How does a protein grip a surface made largely of loops, where greasy side chains alternate with backbone groups that need hydrogen-bond partners? A binder has to cover the former without stranding the latter. That is the problem posed by our target, a redoxin domain-containing protein from Aquificaceae.

Target sequence: MIKALLFFIFLILLSCKEETIYDLTFFDLSGRAVKIGSQGNKLLLYVWSGTCIGHTEDLKVLNSNYEKLTKDYLVVSVAVFMTSEGIKEFLQKVKIEPRFPILADPKGNLTEIEKLIFLPATLVFTPEGKLLNNYPRFPLQRLMSGLHHHY

Starting minibinder, 93 residues: EDELDELEEFLDSGDLSPLQRFLFKSAIYFIEIFLLGGGDGSDEDIDDDDAINAAENFLHFLKKAKFDNDEAYELLNKVFKELLKKLKERARQ

Predicted structure:
């Protein structure tokens, strides 16, 4: 009996492991709840909000380099403290047709599990959801250096 | 620092919205990394220009965010303005 109780306590403690980026629920541009699905690659996550500075240019640079980046990264963007509708209005105003997923995080749930000192920022995660890098804005040159694979 | 303690008390109060919590945590982290020299090693390649830009972006975000809690707003505004001033003075050396 005591061993079964200790086993349940141990299982509960395992279930209380810290959330990763893959455990968070976001919303796609249609307003549907989605999770970022780990696919065995590093995650390149561009994080912004509508009141940021520089995010329009960053999104354009990301869009232009999308195919190269997806060779080695799962590429996703999250807009914190924005609704799906607010994101759509922004994209229409700046005339961006994104080639990558842009997800809404209207409650800013991402900010509860990751320390953000930059906004906008580019975060790189392991396939397991551990943070590897935290860059200001979208530093294409530094990200391209990190994409270099030995063949 | 006294500002760090004040920010932490506010954060622990539990009366903050998710956006306010984000800004308070960012301010605390900013003080720890840039003014106190205590980082955990994951963010160490941040130069003065990046730090100044980050502080300016947070002030911009704060002004746009519109708070219901004037006390929280005034504290964050004071803290980020002081951070920006100190970072700019340090960059001029």
């Amino acid at each position: 009996m005591i061993k079964a109780l200790l086993f349940f306590i141990f299982l509960i403690l395992l279930s209380c492991k810290e959330e990763t980026i893959y455990d968070l629920t976001f919303f796609d541009l249609s307003g549907r709840a989605v999770k970022i699905g780990s696919q065995g690659n590093k995650l390149l996550l561009y994080v912004w909000s509508g009141t940021c500075i520089g995010h329009t240019e960053d999104l354009k640079v990301l869009n232009s380099n999308y195919e190269k980046l997806t060779k080695d990264y799962l590429v996703v963007s999250v807009a914190v403290f924005m609704t799906s509708e607010g994101i759509k209005e922004f994209l229409q105003k700046v005339k961006i047709e994104p080639r990558f997923p842009i997800l809404a995080d209207p409650k800013g749930n991402l900010t509860e599990i990751e320390k953000l000192i930059f906004l906008p920022a580019t975060l790189v995660f392991t396939p397991e959801g551990k943070l590897l890098n935290n860059y200001p804005r979208f530093p294409l040159q530094r990200l391209m250096s990190g994409l270099h694979h030995h063949y | 620092e006294d500002e760090l303690d004040e920010l932490e008390e506010f954060l622990d109060s539990g009366d903050l919205s998710p956006l306010q919590r984000f800004l308070f945590k960012s301010a605390i982290y900013f003080i720890e990394i840039f003014l106190l020299g205590g980082g955990d090693g994951s963010d160490e390649d941040i130069d003065d220009d990046d730090a100044i830009n980050a502080a300016e972006n947070f002030l911009h975000f704060l002004k746009k965010a519109k708070f219901d809690n004037d006390e929280a707003y005034e504290l964050l505004n004071k803290v980020f303005k002081e951070l920006l001033k100190k970072l700019k003075e340090r960059a001029r050396q």

Every structure here is computed, and every effect on binding is judged from a predicted interface rather than measured. The binder meets the target with its second and third helices and the loop between them. All replacements are made in the best binder so far, which we call the working design.

Problem. Take H to R at position 60, in helix 3. The histidine hydrogen-bonds to the backbone of target T51 and rests on target I53. Where should this design rank?

Solution. About level with the working design in predicted binding, so H60 stays. Arginine keeps the I53 contact without the hydrogen bond, suggesting that this bond is replaceable.

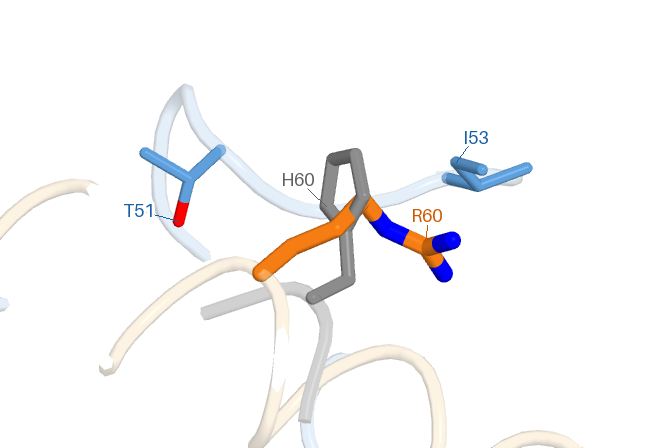
H to R at position 60, with the old side chain gray, the new one orange, and target T51 and I53 blue. Each close-up shows one of several predicted models, with close polar atoms joined by dashes; the text counts only contacts that most of the models share.

Problem. In helix 2, binder L19 lies against target F81. Does L to F at position 19 help or harm?

Solution. Neither, really, says the prediction, and we retain L19. Phenylalanine meets the same F81, so either hydrophobic side chain seems adequate.

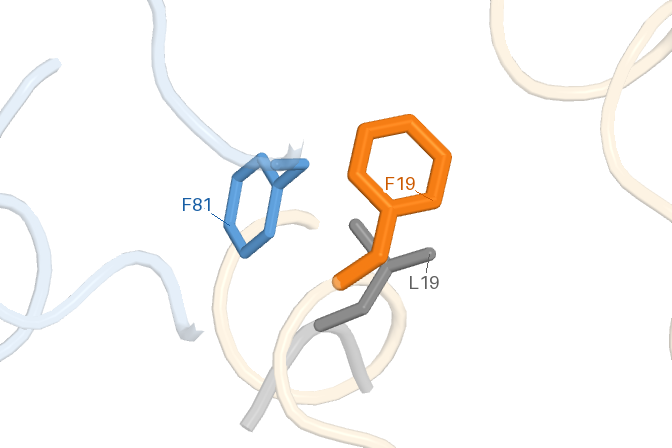
L to F at position 19, beside target F81.

Problem. Binder F30, in helix 2, only grazes target I117. F to M at position 30: keep or toss?

Solution. Keep; predicted binding improves, and this becomes the working design. Methionine settles against I117, while binder F58 gains contact with target L119. A flexible chain probably follows the branched isoleucine more closely than a rigid ring can.

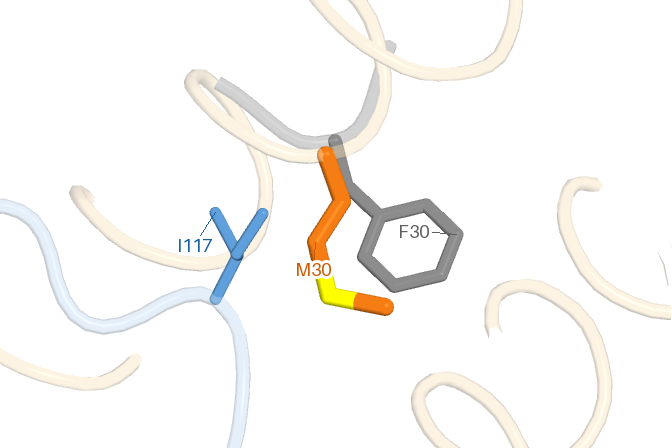
F to M at position 30, beside target I117.

Problem. Combine S to Q at position 26, I to W at 33 and D to V at 43. In helix 2, S26 bonds to the backbone of target L116 and I33 touches target I117; loop residue D43 has no steady partner. A better or a worse binder?

Solution. A worse one, as modelled, so we drop it. Q26 preserves the bond and leans on L116, W33 touches I117, and V43 reaches target N134, but binder M30 loses I117. The larger helix residues may crowd this patch.

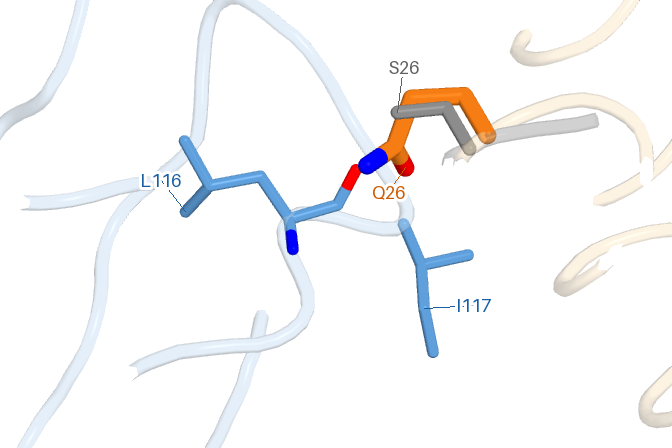
S to Q at position 26, with target L116 and I117.

Problem. Binder F34, in helix 2, touches target I117; D40, in the loop, has no steady contact; N57, in helix 3, skims target I53 and L119. After F to Y at position 34, D to S at 40 and N to F at 57, is binding more or less avid?

Solution. Far less avid, by prediction, and none is kept. F57 meets target C52 and L119, but Y34 leaves I117 and binder H60 loses its bond to target T51. Those losses may outweigh the new packing.

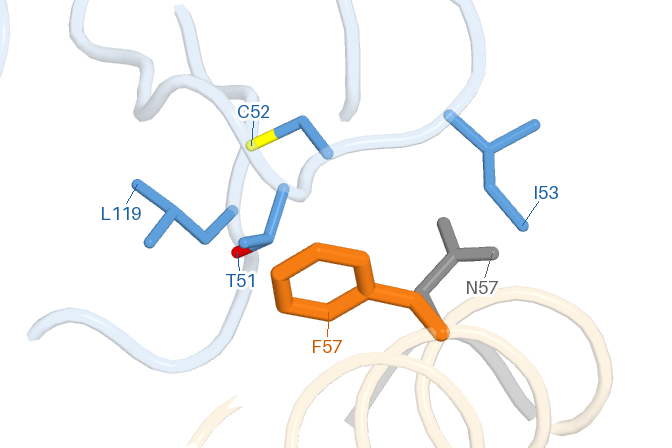
N to F at position 57, among target T51, C52, I53 and L119.

Problem. Now take I to W at position 33 alone, where isoleucine rests on target I117. How does it stack up?

Solution. Far behind the working design in computed binding, so I33 stays. Tryptophan finds no steady contact, binder M30 and F34 lose I117, and binder F58 loses target L119, despite gains at binder I46 and N57. The bulky ring probably disturbs its neighbours' fit.

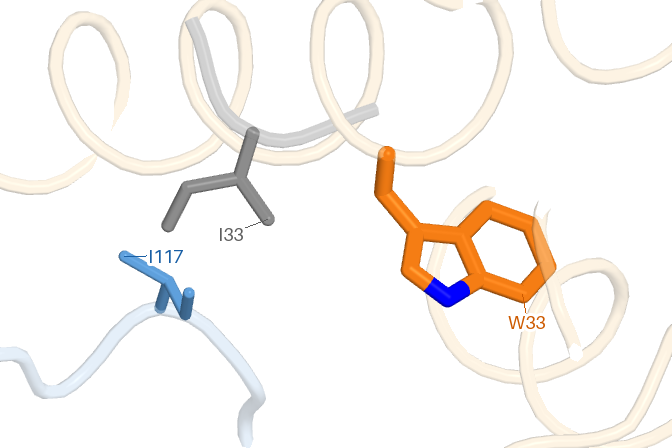
I to W at position 33, beside target I117.

Problem. Consider P to L at position 18, K to N at 25 and E to L at 44. In helix 2, P18 brushes target F81 and K107, while K25 bonds to the backbone of target T111 and pairs with target E112. Loop residue E44 lacks a steady partner. Where does this design rank?

Solution. Below the working design in predicted binding, so we discard it. L18 touches K107, but N25 and L44 hold nothing steadily. Binder R21 also loses its salt bridge to E112, and I33 loses target I117. Short, neutral asparagine probably cannot replace lysine's reach and charge.

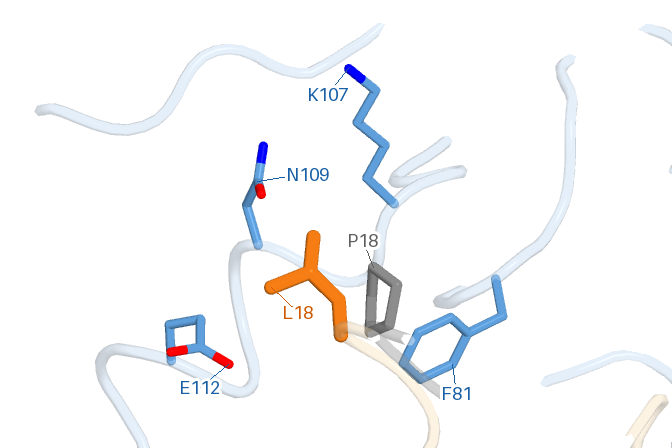
P to L at position 18, near target F81, K107 and E112.

Problem. Binder loop residue S42 skims target L131 through N134, N57 grazes target I53 and L119, and K64, in helix 3, touches target T51. Do S to V at position 42, N to F at 57 and K to Q at 64 help or harm?

Solution. They harm modelled binding and are set aside. V42 meets target N133, Q64 retains T51, and F57 still only grazes its neighbours. Binder F58 loses target L119 and F61 loses target S49, so helix 3 may sit less well.

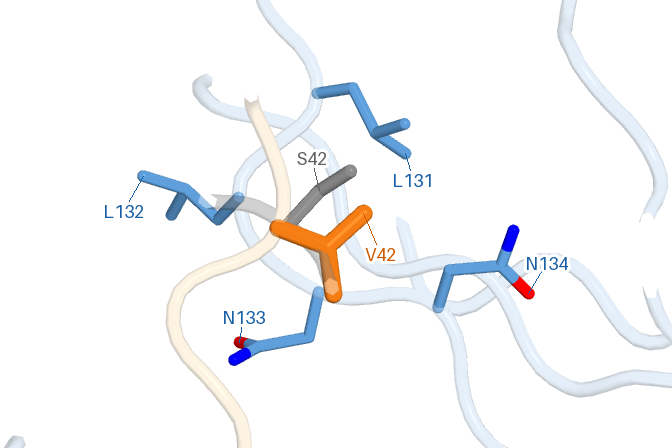
S to V at position 42, alongside target L131 through N134.

Problem. In helix 2, P18 brushes target F81 and K107, Y29 touches target K115, and F34 touches target I117. P to A at position 18, Y to F at 29 and F to Y at 34: keep or toss?

Solution. Toss; predicted binding worsens greatly. A18 makes only glancing contacts. F29 holds K115, and both new rings touch I117, but binder M30 and I33 lose it. Which side chains surround I117 may matter, although no single replacement can be blamed.

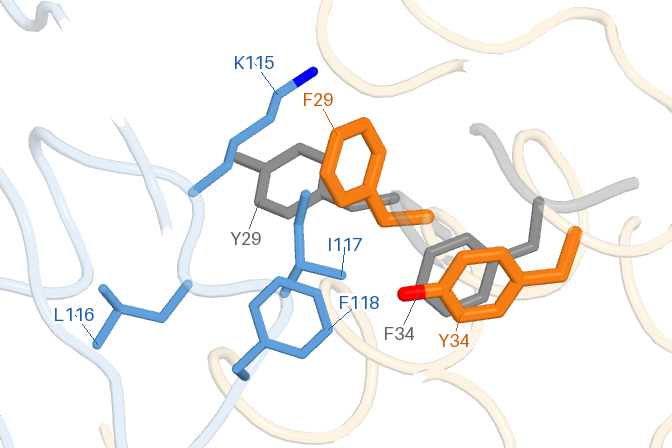
Y to F at position 29 and F to Y at 34, with target K115 through F118.

Problem. Binder R21, in helix 2, pairs with target E112. In helix 3, D50 touches target P136, and F61 covers target S49, T51 and L119. Do R to N at position 21, D to S at 50 and F to I at 61 make a better or a worse binder?

Solution. A worse binder is predicted, and we leave it behind. The salt bridge disappears, S50 merely brushes the target, and I61 misses S49. Binder K25 loses its backbone bond and F58 loses target L119. These shorter side chains plausibly lack the necessary reach.

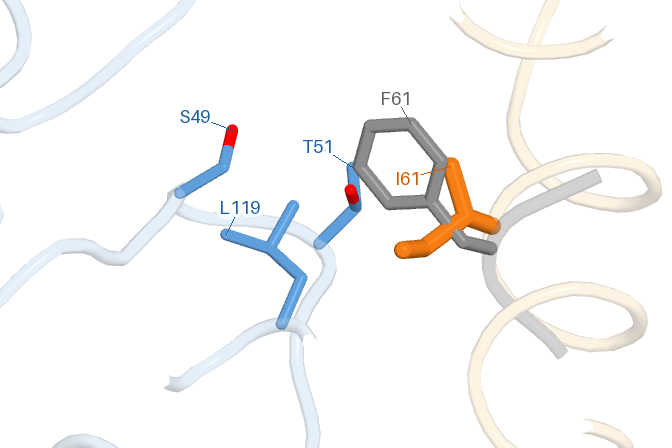
F to I at position 61, with target S49, T51 and L119.

Problem. Binder D43 has no steady partner, N57 skims target I53 and L119, and its helix neighbour F58 lies on target I117, F118 and L119. After D to V at position 43, N to S at 57 and F to M at 58, is binding more or less avid?

Solution. Far more avid, the computation suggests, and all three enter the working design. S57 hydrogen-bonds to the backbones of I53 and L119, M58 holds F118 and L119, and V43 meets target N134. In the binder loop, S42 gains target N133 and the E44 backbone bonds to target R142. Binder S26 switches its backbone partner from target L116 to I117, although M30 and F34 lose I117. Small serine and pliable methionine may allow closer seating, but the credit belongs to the set.

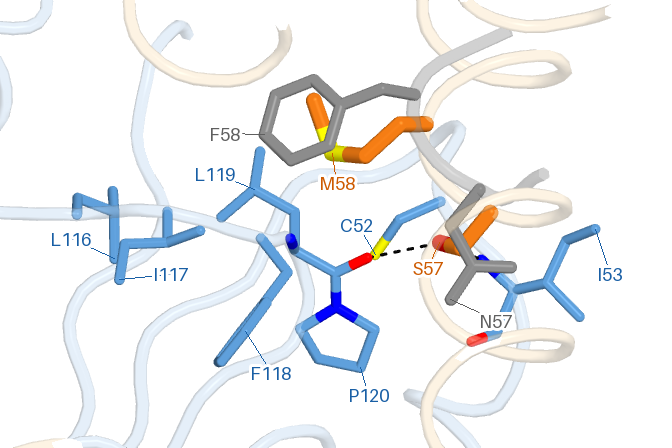
F to M at position 58 and N to S at 57, near target I53, I117, F118 and L119.

Problem. Binder S26 now bonds to the backbone of target I117. How does S to T at position 26 stack up?

Solution. Behind the working design in predicted binding, so serine stays. The bond returns to target L116. Binder F34 and V43 gain I117, but the loop loses its holds on target R142 and P136. One added methyl group apparently shifts how the binder sits.

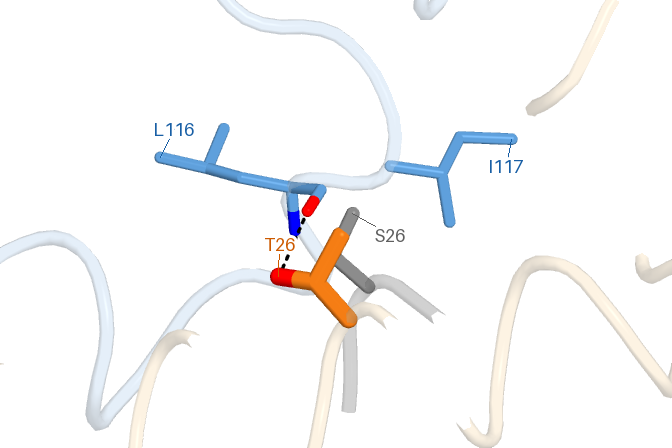
S to T at position 26, with target L116 and I117.

Problem. Binder loop residue I46 nestles against target F118 and P136. Where does I to P at position 46 rank?

Solution. Far below the working design, as computed; we retain I46. Proline keeps only F118. Binder M30 and V43 gain contacts, but S42 loses its packing against target L131 and N133, and E44 loses target R142. Proline's constrained backbone probably reshapes the loop.

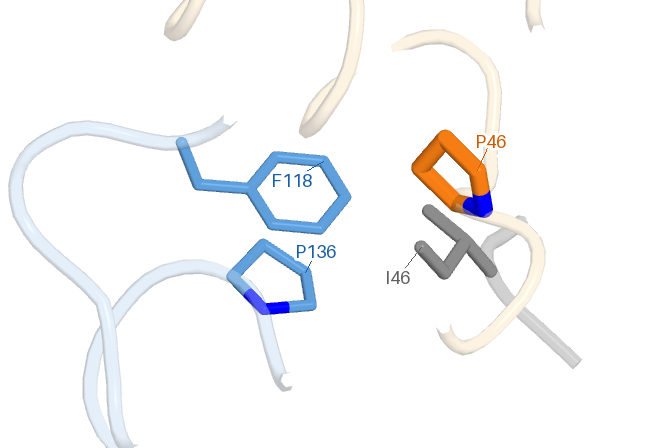
I to P at position 46, with target F118 and P136.

Problem. Try S to M at position 26, Y to I at 29 and S to G at 42. S26 bonds to target I117, Y29 touches target K115 and I117, and S42 touches target L131 and N133 while pairing backbone to backbone with target N134. Help or harm?

Solution. Great harm is predicted, so none survives. M26 trades its hydrogen bond for packing on target L116 through F118, I29 keeps the same partners, and G42 lets go. The salt bridge from binder D40 to target K115 is among further losses. Lost backbone bonds and a floppier loop are plausible causes.

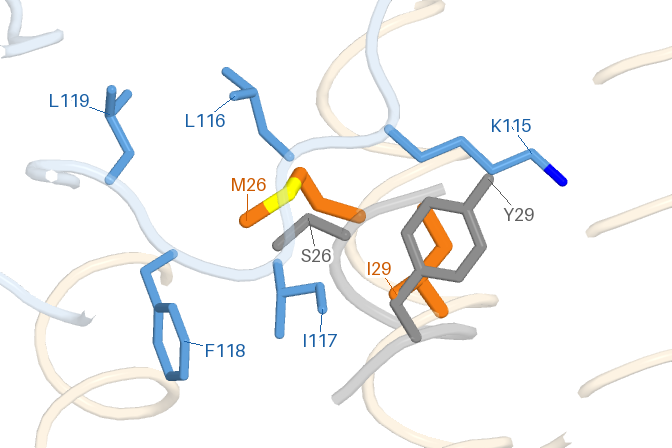
Y to I at position 29 and S to M at 26, with target K115 through L119.

Problem. Binder E1, at the chain's tip, has no steady contact; Y29 touches target K115 and I117; F61 covers target S49, T51 and L119. E to H at position 1, Y to D at 29 and F to M at 61: keep or toss?

Solution. Keep; modelled binding improves, giving a new working design. M61 exchanges S49 for target C52, D29 retains only I117, and H1 stays unengaged. Binder D50 gains target P136, while E44 loses target R142. Methionine may fit more comfortably, and aspartate may suit the positive K115 nearby, but the contacts do not settle the cause.

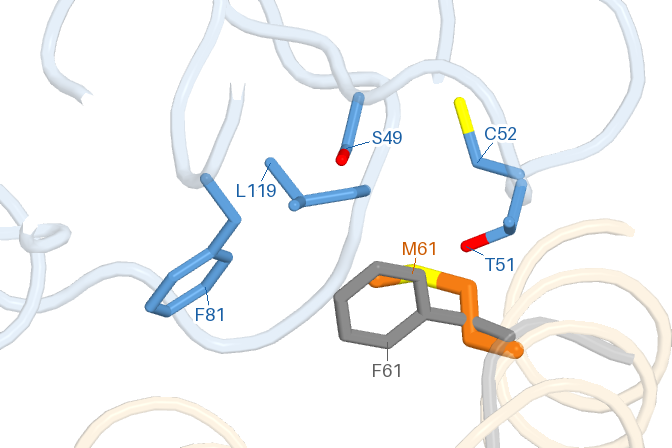
F to M at position 61, near target S49, T51, C52 and L119.

Problem. Binder I33 touches target I117, S42 holds target L131 and N134, and binder N53, in helix 3, has no steady partner. With I to W at position 33, S to L at 42 and N to E at 53, is the binder better or worse?

Solution. Worse, by prediction, so we keep none. E53 forms a salt bridge with target R137, and W33 touches target K115 and I117, but L42 loses the backbone pairing. That loss, or tryptophan's bulk again, may outweigh the gains.

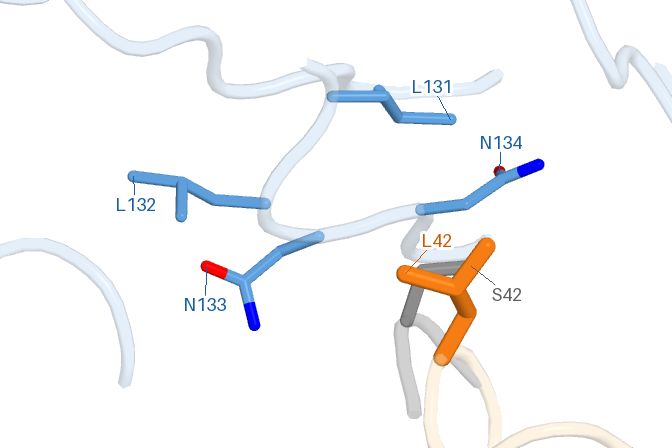
S to L at position 42, alongside target L131 through N134.

Problem. Binder D29 touches target I117, S42 holds target L131 and N134, and S57 bonds to target I53 and L119. After D to Y at position 29, S to Y at 42 and S to L at 57, is binding more or less avid?

Solution. Less avid, as modelled, and the working design stands. Y29 adds target E114, Y42 spreads widely, and L57 reaches target P120 and R137. Yet the hydrogen bonds at binder positions 42, 57 and 60 vanish. Broader packing seemingly cannot repay their loss.

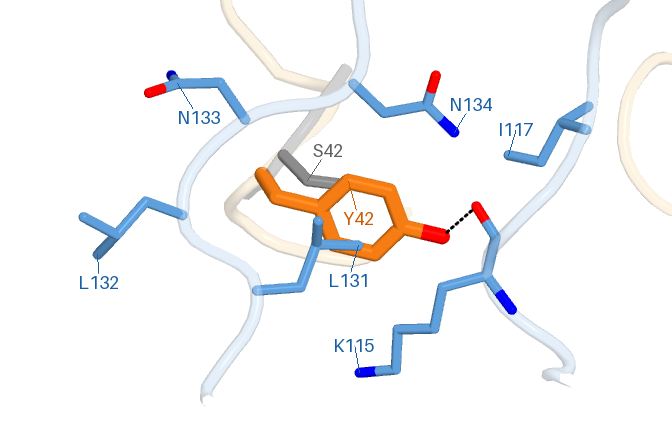
S to Y at position 42, with target K115, I117 and L131 through N134.

The best design overall, predicted to bind far better than the start and with a confidently modelled interface, carries H1, D29, M30, V43, S57, M58 and M61.

Final sequence: HDELDELEEFLDSGDLSPLQRFLFKSAIDMIEIFLLGGGDGSVEDIDDDDAINAAESMLHMLKKAKFDNDEAYELLNKVFKELLKKLKERARQ

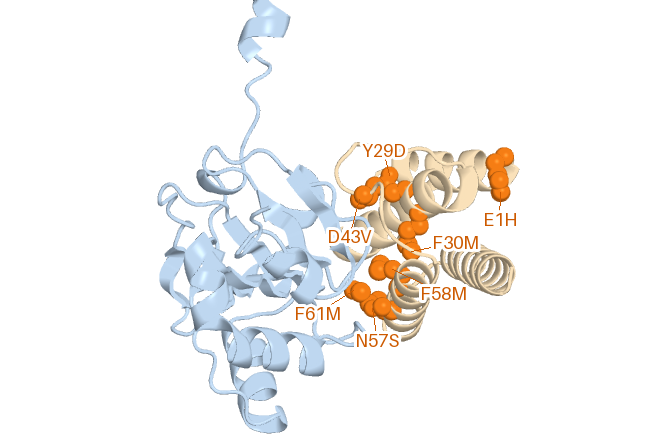
The final complex, with the target pale blue, the binder pale orange, and side chains that differ from the start as orange spheres.

What, then, does this target want? The predictions favor hydrophobic cover over target L116 through L119, supplied by binder F22, I33, F34, I46, A54, M58 and M61, with leucine or phenylalanine at 19 against target F81. They favor methionine over phenylalanine at 30, the only improvement isolated, although its contact does not persist. Methionines at 58 and 61 succeed as members of sets.

Around that core, they favor small serines at binder positions 26, 42 and 57, where the binder hydrogen-bonds to target backbone, and long, positive R21 and K25 facing target E112.

They disfavor tryptophan at 33, proline at 46 and even threonine at 26, each tested alone. Tyrosine at 34, bulky residues at 57 and replacements of S42 appear only in losing combinations, so those warnings are less certain. On this surface, the predictions generally favor preserving backbone hydrogen bonds over adding bulk.